# A nanobody on a chagasin-like inhibitor: reading the interface edit by edit

## The target and its site

The target is a chagasin-domain protein of the proteinase inhibitor I42 family, from Cytophagales bacteria. Chagasin-type proteins are known as inhibitors of papain-like cysteine proteases. The sequence used here may be one domain of a longer protein.

Target sequence: MKTRLAIALIIITTWSCQQKPKLMGTTIKVGESITHELEGNPTTGYTWQYKAESPEIVKITEEIVSENKDGMVGTPSKFKYKIKGIKSGSTQILFTYQRSWEKDVAPAQTDTLTVNVE

The binder is a nanobody, a single antibody domain that makes its contacts through three loops, CDR1 to CDR3. Residues are numbered sequentially along each chain, not by an antibody scheme.

Starting nanobody: QVQLVESGGGLVQPGGSLRLSCAASGSSFITLYSGWYRQAPGKQRELVAHIPLAGETDYADSVKGRFTISRDNAKNTVYLQMNSLKPEDTAVYYCNEKTLVRIPGSDGSYTLEDSWGQGTQVTVSS

Co-folded model of the target and the binder:
Amino acid sequence: MKTRLAIALIIITTWSCQQKPKLMGTTIKVGESITHELEGNPTTGYTWQYKAESPEIVKITEEIVSENKDGMVGTPSKFKYKIKGIKSGSTQILFTYQRSWEKDVAPAQTDTLTVNVE
Amino acid sequence: QVQLVESGGGLVQPGGSLRLSCAASGSSFITLYSGWYRQAPGKQRELVAHIPLAGETDYADSVKGRFTISRDNAKNTVYLQMNSLKPEDTAVYYCNEKTLVRIPGSDGSYTLEDSWGQGTQVTVSS
């Protein structure tokens, strides 16, 4: 009486717990807002442009504040961005400091903000 | 909101001159820069000239030495003096302004607006 032991090779696929890597940047909840401030001098024709890689994730509004009540010429201004989390996910926001009519010229400055919405 | 109205277009013979005007109106705004663009039928709109509030004027190569942009801040009006006009200058000319518009009720806060006029026709023909 010979019993043949069939060794079933059990392939154990390890389900690694996928922990989404937390991107460097700021984490907010849906409905929360943060403020991001940049400096510029728009009287020279330079302004900040902004674009989110995933625009459905955040809402961005811009407000410009002058420190000099007598005029804007030669005076720095604050470009204030209110960034509201709309949908869960992550996005980068690219800010570029440039003259808007110069399409093929590299920006004079860049800034990148990563926002994680939970 | 800022409204822009162009005027001064028309029909002119080659070698002639025209002066375009762009009047800006609205409440509580500051013009940061003004520009003239043009678009011929079937072509892309192209930059002609820019004048910022501070800094140097800038011109397209095709108009340098013939066109002059200037601004009267008291009248909120930008001008384009066009001399030695050529048939190639035939186009609709648009003014463009980037403006700060005061947020009502704020103390020193503004939104940035990008405003365009409806255009004025310039025709250079013999």

The site on the target combines several surfaces. A short helical stretch, P42 to T44, leads through G45 into a strand with T47 and W48. Beside it lies the strand E62 to V65, which offers both acidic and greasy side chains and runs into a loop with S66 and K69. M72 and V73 sit in another loop, and R99 and W101 in a third.

In the starting complex, CDR1 and CDR2 cover the helix and W101. The binder's L32 meets P42 and T43, while its Y33 and H50 lie against W101. CDR3 runs along the E62 to V65 strand, with backbone hydrogen bonds from G108 to S66 and from Y110 to I64.

The structures and the effects described here all come from a structural model: they are likely, but no experiment has verified them.

## The I64 strand and the T43 helix

The first mutant carries L112N. L112, late in CDR3, packs against the target's T47 and I64. The mutant is predicted to bind far worse, and the template stays as it is. The model no longer settles on a reliable placement for N112. A likely reason is that a short polar amide is a poor replacement for a greasy side chain resting on I64.

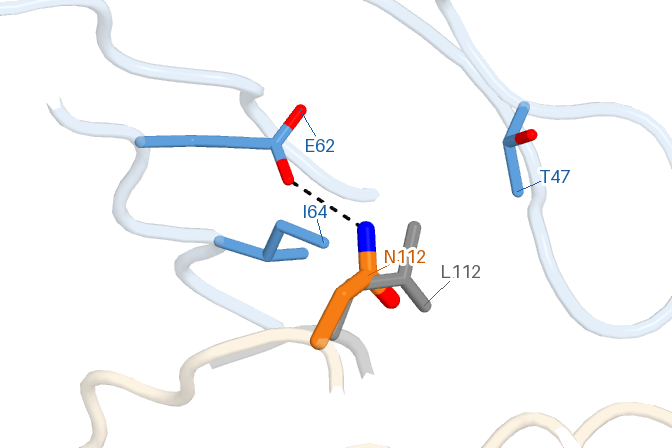
L112N, with the old side chain in gray, the new one in orange and the target's T47, E62 and I64 in blue. The close-ups each come from a single predicted structure, whose polar contacts are dashed; a bond that most other predictions lack is treated as absent in the text.

The next edit, L53Y, is in CDR2, where L53 touches the target's T43 and V73. The mutant ranks level with the template, which is kept. Y53 still covers both residues and adds a backbone hydrogen bond to T43. The larger aromatic ring seems to be accommodated without a net gain.

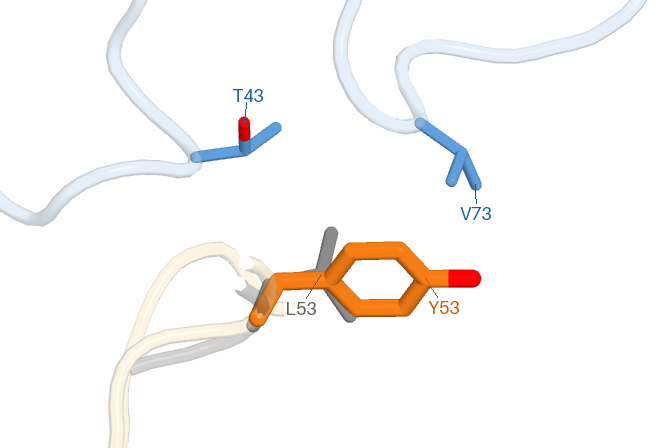
L53Y beside the target's T43 and V73.

S109N returns to CDR3. S109 hydrogen-bonds to the target's E63 and packs against it. This edit is computed to be neutral, so S109 remains. N109 keeps the hydrogen bond but not the packing, which suggests that another small polar side chain can do much the same job.

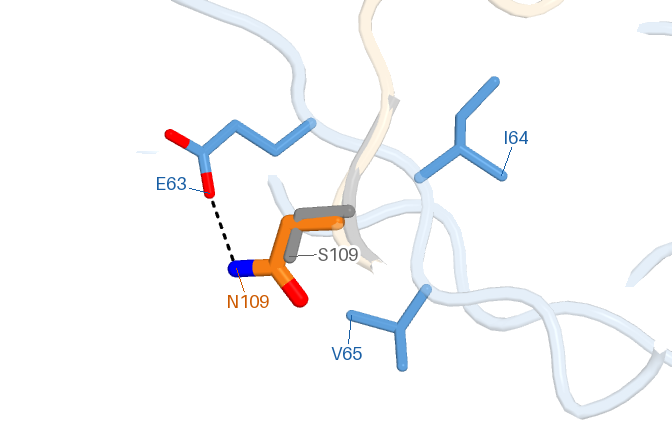
S109N beside the target's E63, I64 and V65.

L100E changes a CDR3 leucine that sits between the target's I64 and M72. The mutant ranks far lower, and the template is unchanged. Here too the model gives no dependable position for the new side chain. A negative charge is probably a bad match for two nonpolar partners.

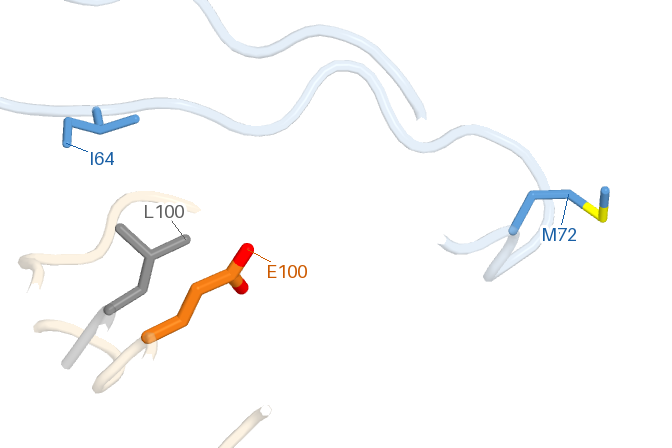
L100E beside the target's I64 and M72.

L53A revisits the CDR2 leucine over T43 and V73, this time cutting it short. It ranks about the same as the template, which carries on. A53 gives up V73, keeps T43 and gains a backbone hydrogen bond there. Since both a bulky and a tiny residue are tolerated, the side chain at 53 appears to matter little.

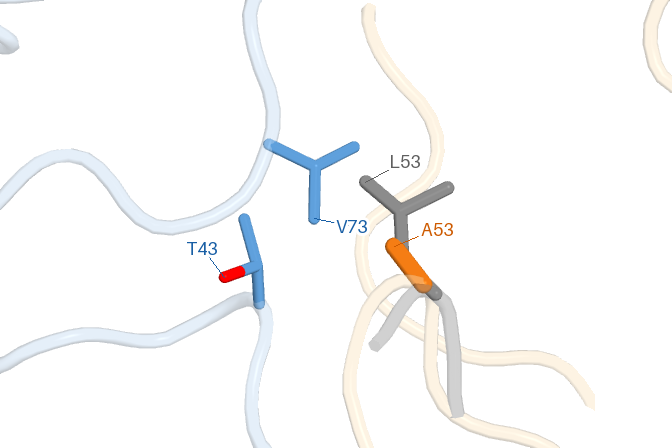
L53A beside the target's T43 and V73.

## Around T47 and E62

L112R puts a long, positively charged side chain where L112 packs on T47 and I64. The mutant is predicted to bind better and becomes the new template. R112 hydrogen-bonds to T47 and to the backbone of W48, and forms a salt bridge with E62. Pairing with that acidic residue is the likely benefit. Contacts shift elsewhere too: the binder's P52 and K98 now reach W101, while L32 lets go of T43 and L53 of V73.

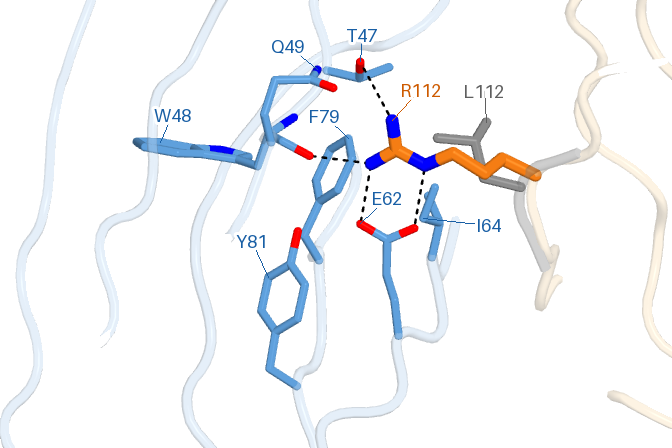
L112R among target residues including T47, W48, E62 and I64.

A triple mutant combines A54N, S106G and R112L. In the template, A54 in CDR2 packs on T44, S106 in CDR3 has no steady contact with the target, and R112 holds T47, W48 and E62. The combination is computed to be strongly unfavorable, and the template stands. N54 makes a backbone hydrogen bond to T43 but loses T44, G106 still touches nothing, and L112 goes back to packing on T47 and I64. G108 also loses its backbone bond to S66. The lost salt bridge may contribute, but the three edits cannot be separated.

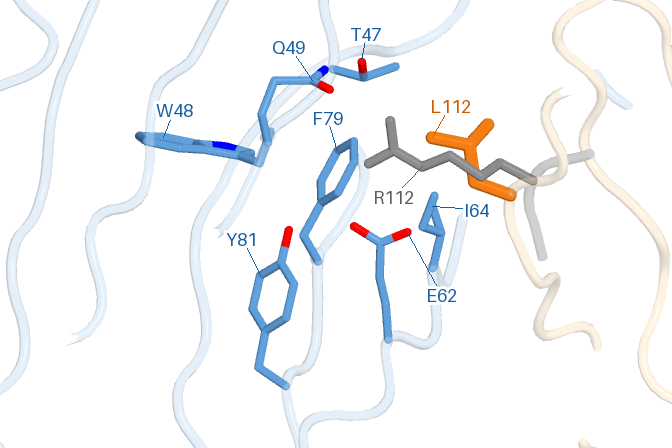
The R112L part of the triple mutant, among target residues including T47, W48, E62 and I64.

S109Y tests a large aromatic side chain in place of the serine that bonds to and packs on E63. This mutant ranks lower, so S109 stays. Y109 packs on V65 instead and makes no contact with E63. Unlike asparagine at this position, it gives up the hydrogen bond, which is a plausible reason for the drop.

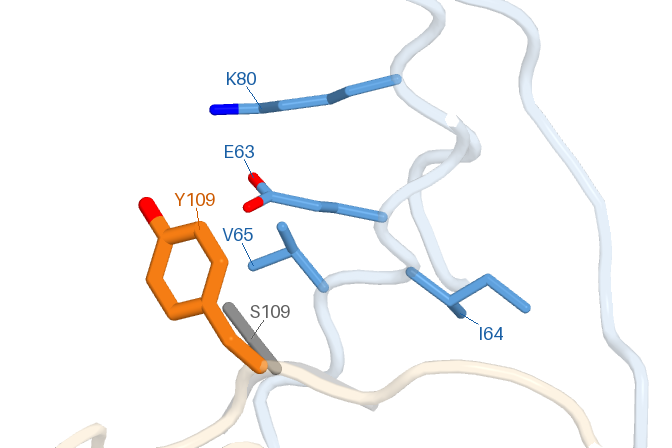
S109Y beside the target's E63, I64, V65 and K80.

R112I removes the arginine that bonds to T47 and W48 and pairs with E62. It is predicted to bind far worse, and R112 is retained. I112 packs on T47 and I64, as the original leucine did, but has no charge to offer E62. Contacts from P52 and K98 to W101 disappear as well, although L32 regains T43. Losing the ionic pair probably hurts, though the contacts alone do not explain so large a fall.

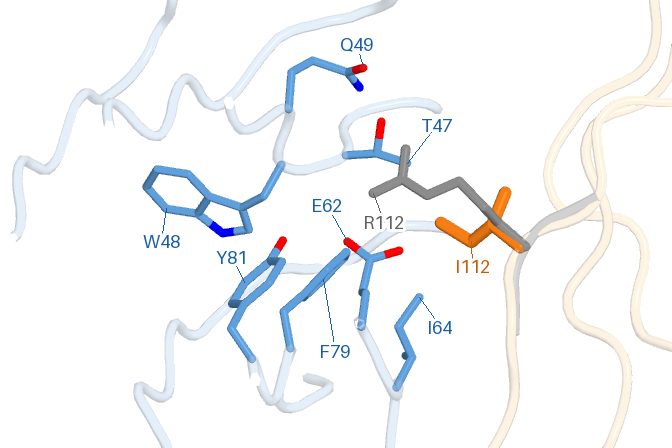
R112I among target residues including T47, W48, E62 and I64.

## The S66 loop and the W101 corner

G108N gives a side chain to a CDR3 glycine whose only contact is a backbone hydrogen bond to the target's S66. The mutant ranks better and becomes the template. N108 keeps that bond, adds one from its side chain to the backbone of S66, and packs on S66 and K69. A polar side chain probably suits this polar loop.

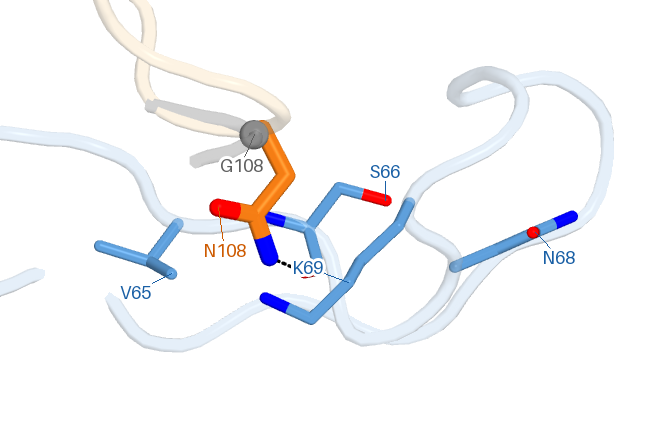
G108N beside the target's V65, S66, N68 and K69.

P52F enlarges a CDR2 proline that packs on the target's W101. Alone in this template, it is computed to be unfavorable, and P52 stays. F52 covers both G45 and W101, the binder's E56 gains a salt bridge with R99, and L100 trades P42 for I64. These contacts look richer, so they do not account for the lower rank.

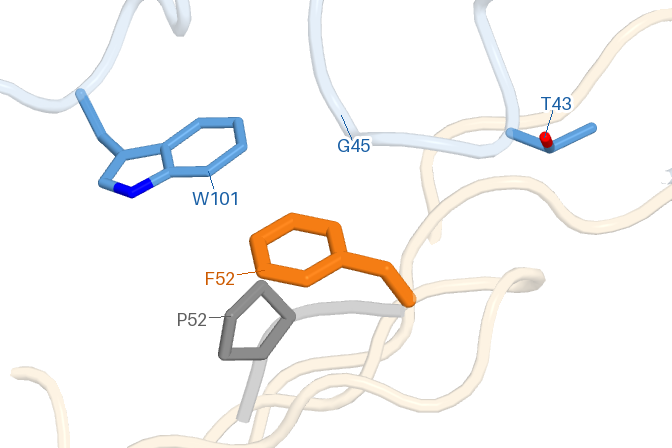
P52F beside the target's T43, G45 and W101.

R112L comes up again, now as a single edit with N108 present. R112 still bonds to T47 and W48 and pairs with E62. This time the mutant ranks on a par with the template, which is kept. L112 packs on T47 and I64, while N108 no longer packs on S66. Greasy contact with I64 may offset the lost charge pairing here, so arginine's advantage over leucine seems to depend on the surroundings.

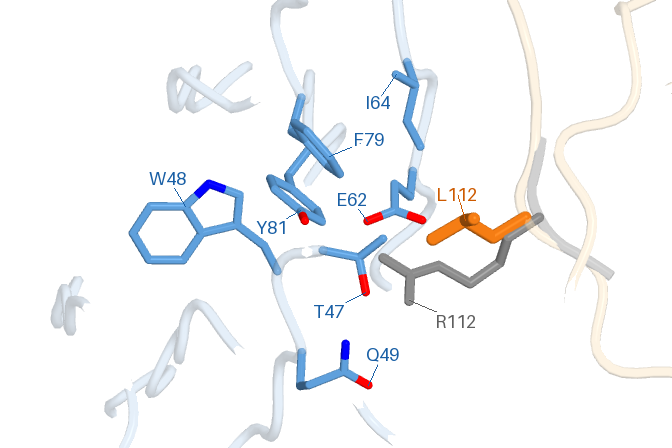
R112L as a single edit, among target residues including T47, W48, E62 and I64.

Another triple mutant joins P52F with T57L and K98M. P52 and K98 both pack on W101, and T57 in CDR2 has no steady contact. The trio is predicted to bind better and is carried forward as the template. F52 now spreads over T44, G45, R99 and W101, whereas L57 and M98 make no steady contact with the target. L32 regains T43, Y33 regains G45, and A54 forms a backbone hydrogen bond to T43. An aromatic ring against W101 is a sensible match, but the gain belongs to the set, since P52F ranked lower by itself.

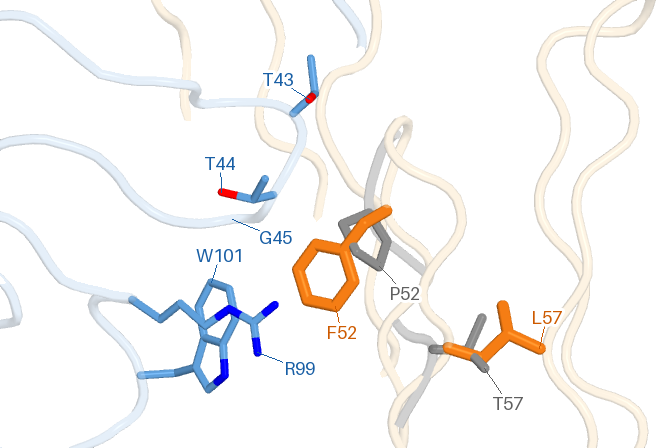
P52F and T57L, with the old binder laid onto the new pose, beside target residues including T44, G45, R99 and W101.

E56D shortens a CDR2 acid that forms a salt bridge with the target's R99. There is no predicted change in binding, and E56 remains. D56 keeps the charge but has no steady contact, perhaps because it is too short. The salt bridge therefore appears to add little.

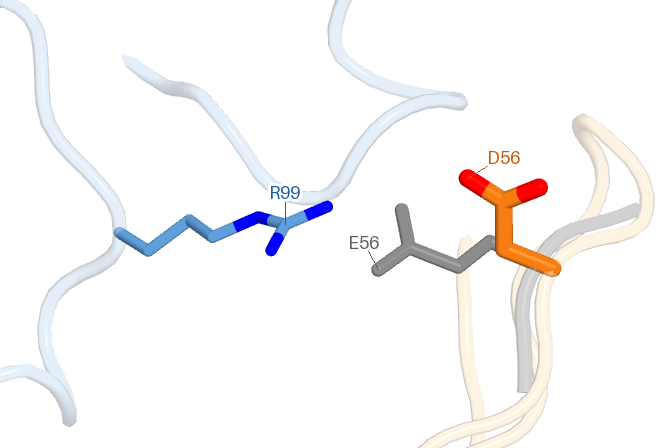
E56D beside the target's R99.

F52P reverses one member of the trio, taking away the ring that covers T44, G45, R99 and W101. The mutant ranks worse, so F52 stays. P52 has only faint contact with T43, T44 and G45. A54 loses its packing on T43 and T44, and E56 loses R99. Y33 and D58 gain hydrogen bonds to S100 and W101, but D58 also lies near the like-charged E102. With L57 and M98 in place, the aromatic surface of F52 does seem to help.

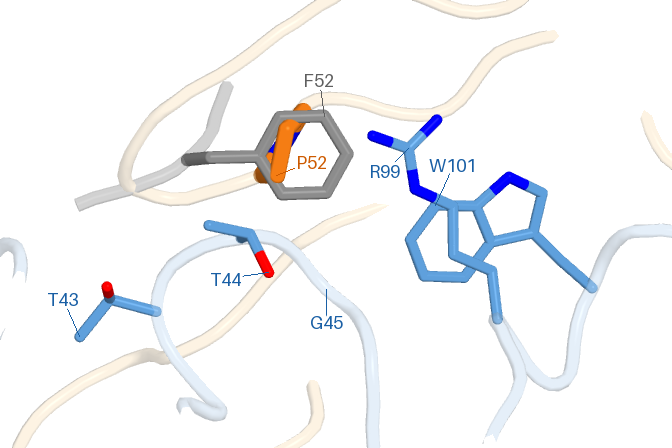
F52P beside the target's T43, T44, G45, R99 and W101.

## The E62 strand and the P42 end

R112V replaces the arginine, which in this template also packs on I64 besides holding T47, W48 and E62. It is predicted to bind worse, and the template is kept. V112 touches only I64. Such a small, uncharged side chain likely recovers too little of what arginine provides.

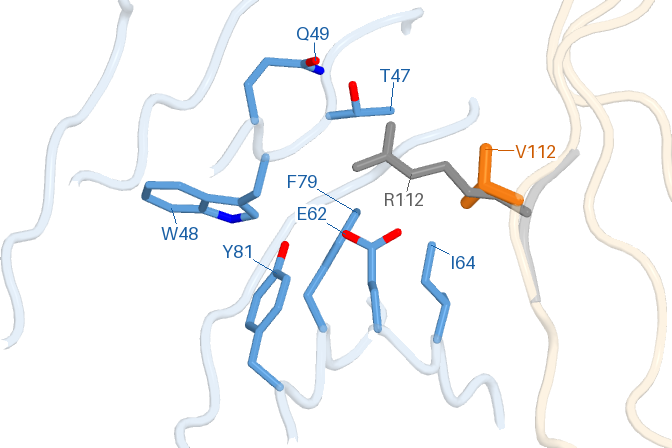
R112V among target residues including T47, W48, E62 and I64.

The next mutant combines L32S, N108I and R112K. L32 packs on P42 and T43, N108 bonds to and packs on S66, and R112 holds T47, W48, E62 and I64. Together the edits rank lower, and the template does not change. S32 hydrogen-bonds to the backbone of P42 and T43, and I108 packs on V65, S66 and E67. K112 keeps the E62 salt bridge and the bond to W48's backbone, but only packs on T47. L100 also loses I64. Less greasy contact could be part of the cause, but no single edit can be blamed.

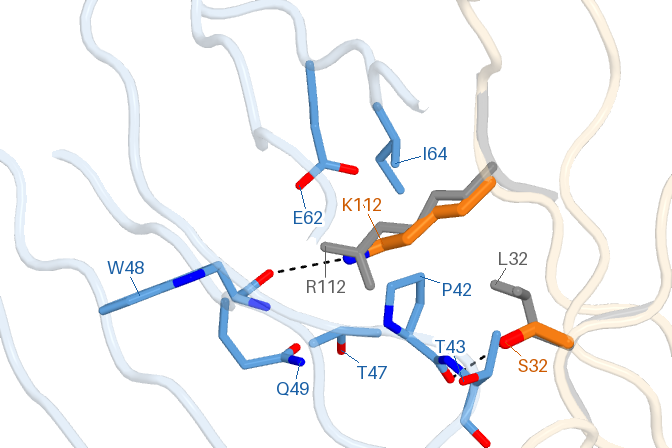
L32S and R112K beside target residues including P42, T43, T47, W48 and E62.

The best design is thus the one carrying P52F, T57L, K98M, G108N and L112R. It is predicted to bind far better than the starting nanobody.

Final nanobody: QVQLVESGGGLVQPGGSLRLSCAASGSSFITLYSGWYRQAPGKQRELVAHIFLAGELDYADSVKGRFTISRDNAKNTVYLQMNSLKPEDTAVYYCNEMTLVRIPGSDNSYTREDSWGQGTQVTVSS

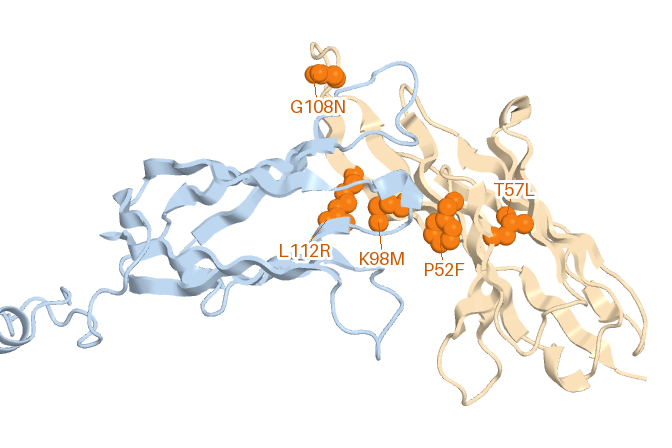
The whole final complex, with the target in pale blue, the binder in pale orange and the side chains that differ from the start as orange spheres.

## What this target wants from a binder

The predictions favor a CDR3 that lies along the E62 to V65 strand and matches its mixed character. Position 100 should stay nonpolar, since it sits on I64 and M72 and glutamate there is strongly disfavored. Position 109 suits a small polar residue that can hydrogen-bond to E63; serine and asparagine rank alike, while tyrosine ranks lower.

Position 112 is the most sensitive one tested. Arginine, which reaches E62, T47 and W48, is the safest choice. Leucine matches it in one template but not in the original one, and asparagine, isoleucine and valine all rank lower. Lysine was seen only in a combination, so its own effect is open. At 108, asparagine is favored over glycine beside S66; isoleucine there is likewise untested alone.

On the W101 side, phenylalanine at 52 is favored when L57 and M98 accompany it, but not without them, and the separate roles of those two partners are unknown. Positions 53 and 56 are forgiving: changes in size at 53, or loss of the salt bridge to R99 at 56, alter little. Y33 and H50 also line W101, and I30 covers M72, but none of them was varied, so their importance is only suggested by their contacts.

What to avoid, then, is a charge facing I64 and M72, a bulky ring in place of the E63 hydrogen bond, and a short polar or branched greasy side chain at 112.